Designing a minibinder against the Spo0A C-terminal domain

A protein surface that mixes charged side chains, aromatic rings and exposed backbone sets a binder an awkward chemical problem. Covering nonpolar surface pays, but every polar group that gets buried gives up water and needs a new partner. The target here is such a surface, on the sporulation initiation factor Spo0A C-terminal domain protein from Ruminococcus (the sequence may be just one domain of it). The binder is a helical miniprotein of 88 residues.

Target sequence: MKKISEEELYMDITRILTALCFKKKYTGYRYVRDAVRFAVQQEQCGGISKHIYPLIAKQNGISSAAVESGIRSAIHKAWKLSDSSTKQELFGVYGQPEQRTPSNSEFVYTIADKLACTGNINEFPKC

Starting binder: HEEEERQKRLKKILKKLRKRLKEAAKAVSGGDPPKRAQFEQLVKLVDRAANSKRARHHLRFQLRNLDFKKHPELGELAEEFIKLVEEE

Nothing here is measured: the structures are predictions, and each effect on binding is a computed judgment of the modelled interface. At the start, the binder's third helix makes most of the contacts, with help from the second. Each round mutates the incumbent, meaning the best design so far, and is compared with it.

Round 1. Q38Y replaces a glutamine in the binder's second helix that hydrogen-bonds to the backbone of target Tyr94. The mutant is predicted to bind better and becomes the incumbent. Tyr38 gives up that bond and lies against target Val93 and Tyr94, while binder Asp32 and Lys35 also engage Tyr94. A few contacts along the third helix are lost, but a ring covering this nonpolar stretch of target loop seems to be worth more.

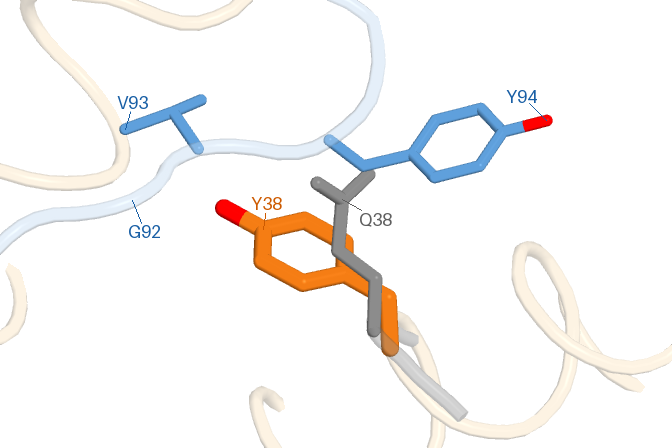
Q38Y beside target Gly92, Val93 and Tyr94, with the old side chain in gray, the new one in orange and target residues in blue. Here and below, any dashes link polar atoms that lie close in one sampled model; the discussion ignores those that don't recur across predictions.

Round 2. K35L changes a second-helix lysine that rests against target Tyr94. Predicted binding is about the same, so the incumbent stays. Leu35 touches the same ring, which suggests that the lysine contributes through its hydrocarbon stem and that its charge matters little.

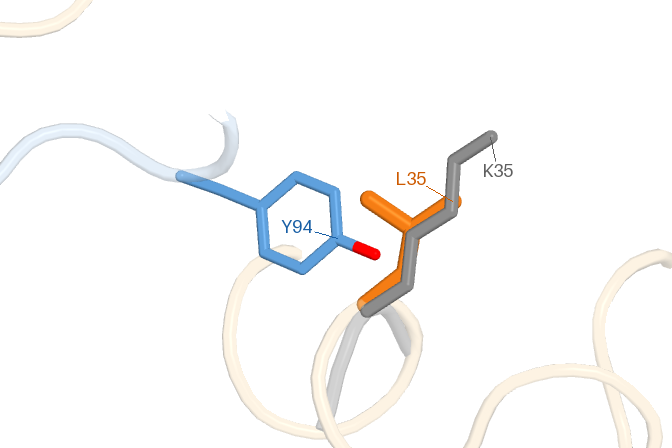
K35L with target Tyr94.

Round 3. R64Q+D67Y alters two binder residues. Arg64, in the third helix, forms a salt bridge with target Glu106 while sitting near the like charge of target Arg100; Asp67, in the following loop, only grazes target Gln96. The pair is predicted to bind far worse, and no reliable bound arrangement emerges. Losing the salt bridge is a plausible cause, but the bulky new tyrosine could also be responsible.

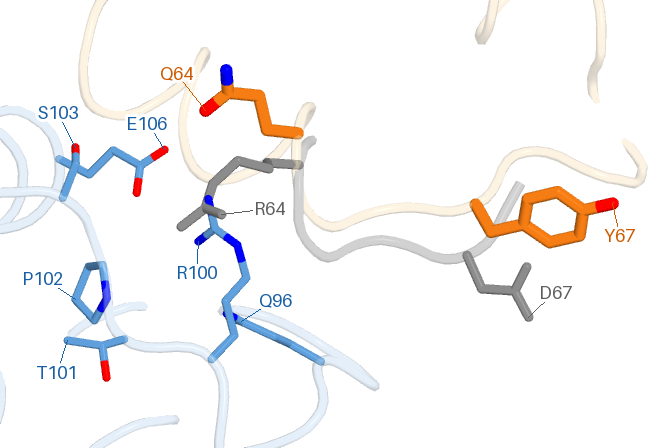
R64Q+D67Y with target Gln96, Arg100, Thr101, Pro102, Ser103 and Glu106.

Round 4. S52N+F61S combines a change at binder Ser52, a loop residue with no consistent target contact, with one at Phe61, whose ring sits against target Phe91, Pro102 and Glu106. Binding is predicted to be far worse, with the binder no longer placed convincingly. Serine would leave the ring's space largely empty, making it the likelier culprit, although this round cannot separate the two.

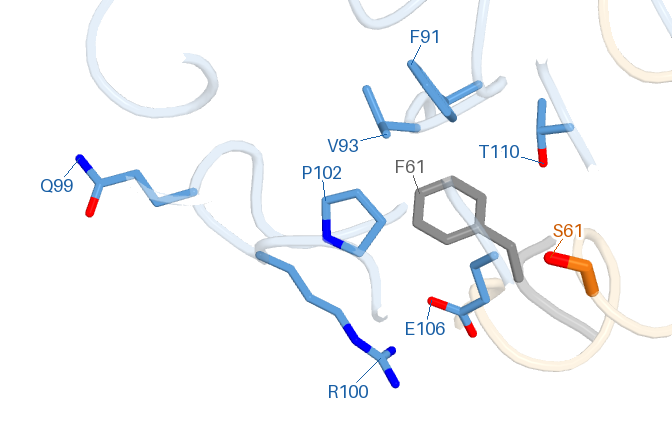
F61S with target residues including Phe91, Val93, Pro102 and Glu106.

Round 5. K35R+R64L swaps the binder lysine lying on target Tyr94 and the arginine paired with target Glu106. This version is predicted to bind worse. Arg35 keeps the Tyr94 contact, but Leu64 hardly reaches target Arg100 or Glu106, and binder Phe61 loses touch with target Pro102. Both designs lacking Arg64 have fared badly, which hints that its salt bridge outweighs the nearby repulsion, though each carries a second mutation.

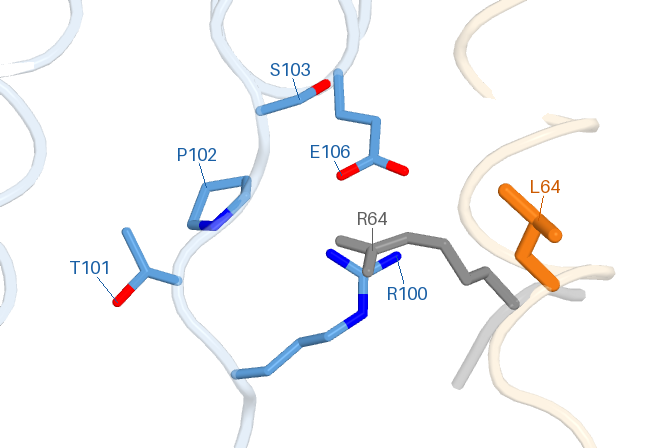
R64L with target Arg100, Thr101, Pro102, Ser103 and Glu106.

Round 6. Q62F puts a ring in place of a third-helix glutamine that hydrogen-bonds to the backbone of target Gly92. The prediction is far worse binding, without a dependable model of the complex. Phenylalanine cannot make that bond, and it may crowd the target loop as well.

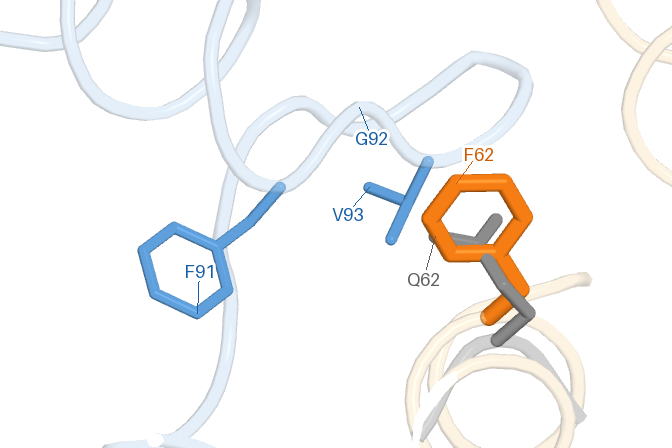
Q62F with target Phe91, Gly92 and Val93.

Round 7. R54E reverses the charge of a third-helix arginine that hydrogen-bonds to the backbone of target Ala39 and Val40 and lies along Tyr109, Ala112 and Asp113. It is predicted to bind far worse, and the complex cannot be modelled with confidence. A carboxylate here would face backbone carbonyls and the target's acidic Glu43 and Asp113, so repulsion is a reasonable explanation.

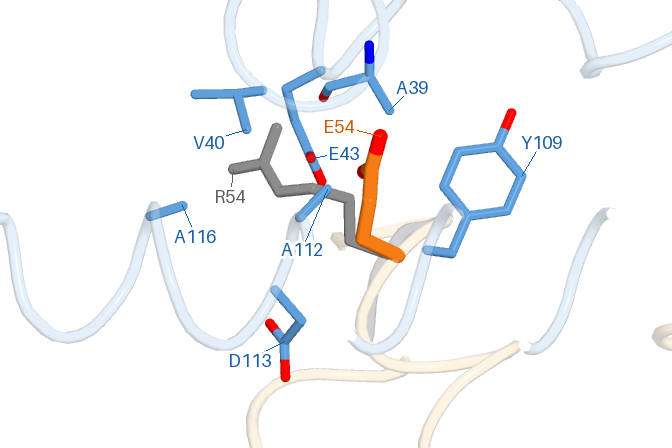
R54E laid onto the earlier design's pose, with target residues including Ala39, Val40, Glu43, Tyr109 and Asp113.

Round 8. F61N changes only the binder ring that contacts target Phe91, Pro102 and Glu106. Again the mutant is predicted to bind far worse, with no trustworthy placement. A small polar side chain apparently cannot stand in for the ring, which strengthens the suspicion about F61S in round 4.

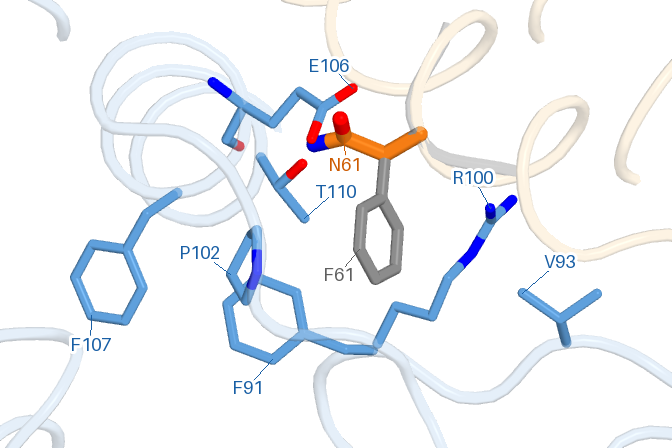
F61N laid onto the earlier design's pose, with target residues including Phe91, Arg100, Pro102 and Glu106.

Round 9. F61Y adds a hydroxyl to that same ring between target Phe91, Pro102 and Glu106. The design is predicted to bind far better and takes over as incumbent, carrying Q38Y+F61Y. Tyr61 keeps those contacts and adds a hydrogen bond to the backbone of target Arg100. The pocket seems to want a ring to fill it, and to reward a polar tip that reaches the backbone at its edge.

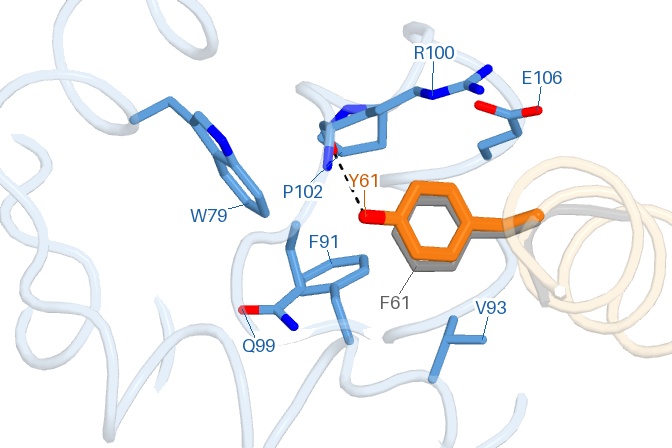
F61Y with target residues including Trp79, Phe91, Arg100, Pro102 and Glu106.

Round 10. R54D targets binder Arg54, which now hydrogen-bonds to the backbone of target Ala39, Val40 and Gln42 and still lies along Tyr109, Ala112 and Asp113. Predicted binding is worse. Asp54 stays in the site but loses the backbone bonds and sits close to the like charge of target Glu43. As with glutamate, negative charge appears unwelcome. The milder penalty could reflect either the shorter side chain or the improved incumbent.

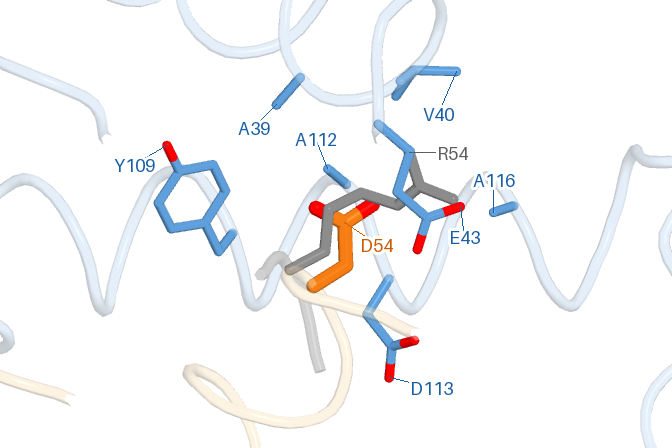
R54D with target residues including Ala39, Val40, Glu43, Tyr109 and Asp113.

Round 11. Y38F removes the hydroxyl from the binder ring lying on target Val93 and Tyr94. This mutant is predicted to bind far worse. Phe38 touches the same residues, and the only loss is a hydrogen bond from the backbone of binder Asn65 to target Gln96. The contacts do not explain so large a drop, but evidently a ring alone does not account for the gain in round 1.

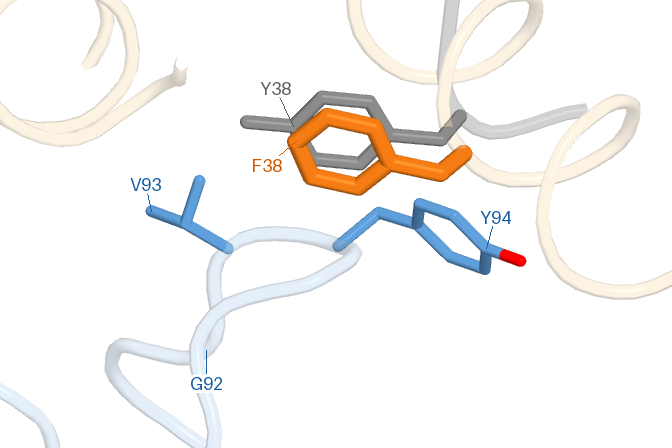
Y38F with target Gly92, Val93 and Tyr94.

Round 12. K35L+K53I replaces two binder lysines. Lys35 rests on target Tyr94, while Lys53, in the third helix, contacts target Gly46, Gly47 and Tyr109 and hydrogen-bonds through its backbone to Gln44. Together they are predicted to bind better, and both join the incumbent. Leu35 keeps the Tyr94 contact, Ile53 sits against Gly47 and Tyr109, and binder Arg64 gains a hydrogen bond to the backbone of target Thr101. K35L made no difference in an earlier design, so isoleucine's compact, nonpolar fit may be the source, but K53I is never tested alone.

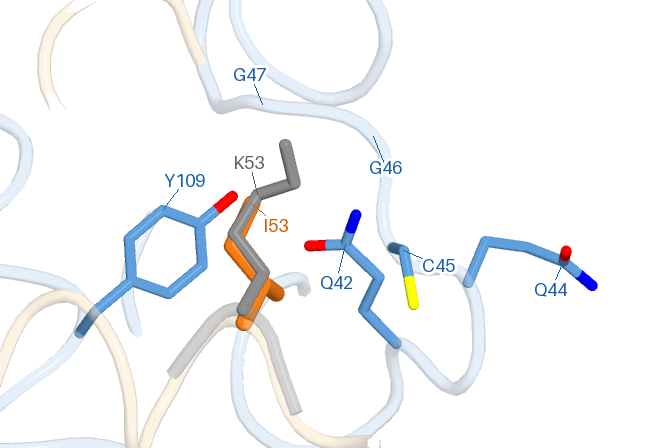
K53I with target Gln42, Gln44, Cys45, Gly46, Gly47 and Tyr109.

Round 13. E40L changes a second-helix glutamate that has no lasting contact with the target. The prediction is essentially unchanged, and the mutation is not kept. Leu40 also stays clear of the target, so its added hydrophobic surface presumably has nothing there to cover.

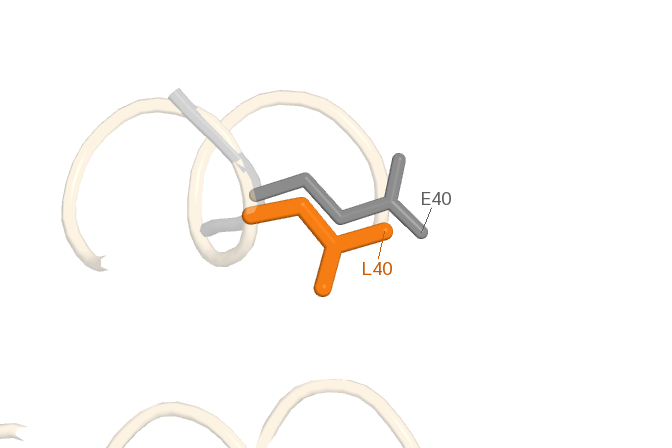
E40L, with no target residue close enough to be drawn.

Round 14. A55K lengthens a third-helix alanine that just brushes target Asp113. The result is predicted to bind worse. Lys55 does form a salt bridge with Asp113, but binder Arg48 loses its own bridge to that residue, along with its contact with target Cys117. The lysine seems to displace an existing partner, so the new ion pair comes at a net cost.

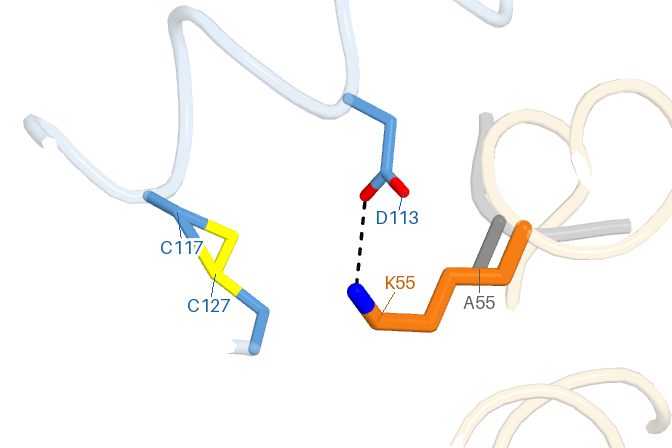
A55K with target Asp113, Cys117 and Cys127.

Round 15. H57G+Q62N trims two third-helix residues: His57, which lies against target Ser105 and Tyr109, and Gln62, which bonds to the backbone of target Gly92. The double mutant is predicted to bind worse. Both replacements make only glancing contact, and Asn62, one carbon shorter than glutamine, loses the hydrogen bond. This round alone cannot say which loss matters.

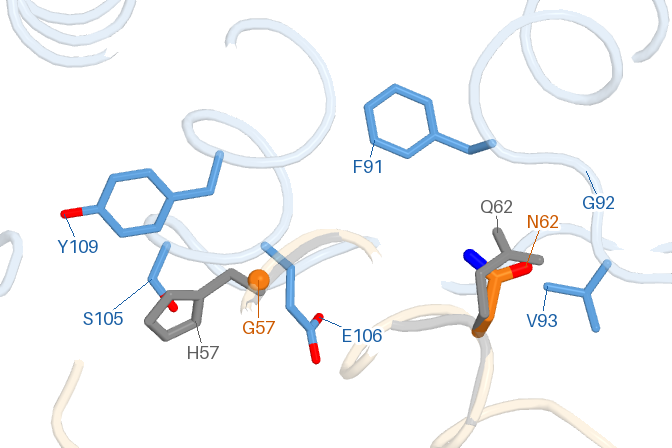
H57G+Q62N with target Phe91, Gly92, Val93, Ser105, Glu106 and Tyr109.

Round 16. R54A+E87D cuts back binder Arg54, with its bonds to the backbone of target Ala39, Val40 and Gln42, and shortens Glu87, a fourth-helix residue with no stable target contact. Predicted binding stays about level, and the incumbent stands. Ala54 still touches target Tyr109 and Asp113, but the backbone bonds are gone. Unless Asp87 somehow compensates, those bonds are dispensable here, and the trouble in rounds 7 and 10 probably comes from adding an acid.

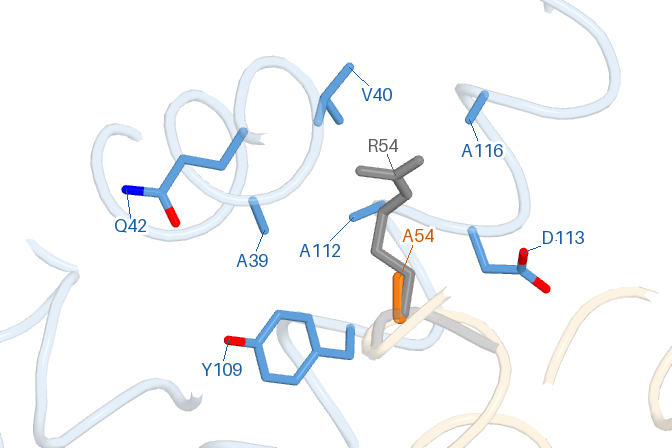
R54A with target residues including Ala39, Val40, Gln42, Tyr109 and Asp113.

Round 17. H57G, by itself, removes the binder side chain resting on target Ser105 and Tyr109. It is predicted to bind about as well as the incumbent and is not adopted. Gly57 only skims the target, so the histidine's contacts appear to add little. That points to Q62N as the cause of the decline in round 15.

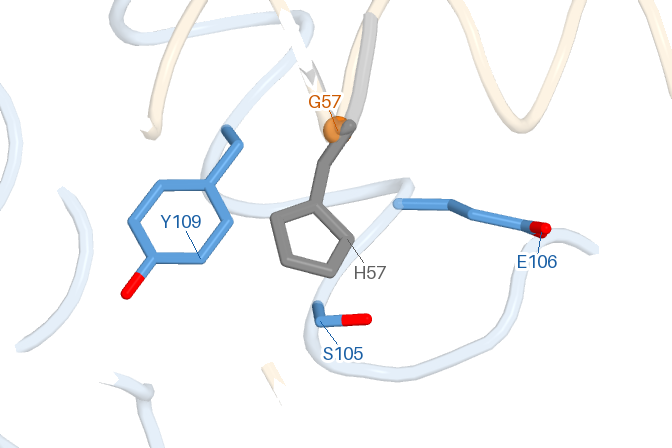
H57G with target Ser105, Glu106 and Tyr109.

The best design overall is the one from round 12, carrying K35L+Q38Y+K53I+F61Y. It is predicted to bind far better than the starting binder, and its interface is modelled with confidence.

Final binder: HEEEERQKRLKKILKKLRKRLKEAAKAVSGGDPPLRAYFEQLVKLVDRAANSIRARHHLRYQLRNLDFKKHPELGELAEEFIKLVEEE

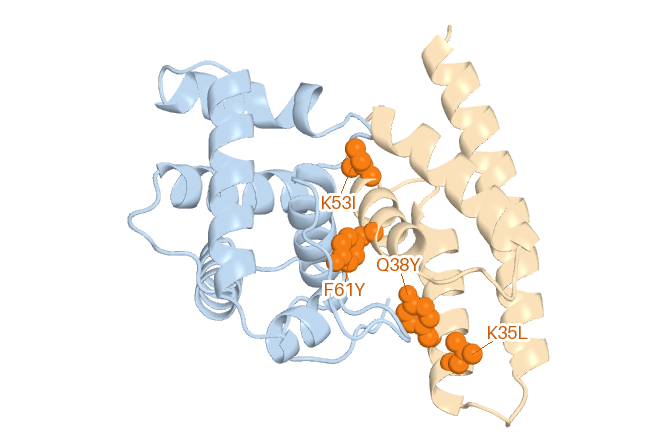
The whole final complex, with the target in pale blue, the binder in pale orange and side chains that differ from the start as orange spheres.

What the predictions favor for this target is, first, two tyrosines on the binder. Position 61 needs a ring against target Phe91 and Pro102, ideally with a hydroxyl reaching the backbone of Arg100; small polar residues there should be avoided. Position 38 does best as tyrosine over target Val93 and Tyr94, and phenylalanine is no substitute. Binder position 62 favors glutamine, long and polar enough to bond to the backbone of target Gly92, over either a shorter amide or a ring.

With less certainty, the predictions support keeping binder Arg64 opposite target Glu106, and using the nonpolar pair of Ile53 by target Tyr109 and Leu35 by Tyr94. Binder Arg48 already pairs with target Asp113, so a competing lysine at position 55 is best left out. Position 54 accepts arginine or, apparently, alanine, but acids there are disfavored. Positions 40 and 57 tolerate the changes tried, a reminder that a residue can touch the target, as His57 does, and still contribute little to predicted binding.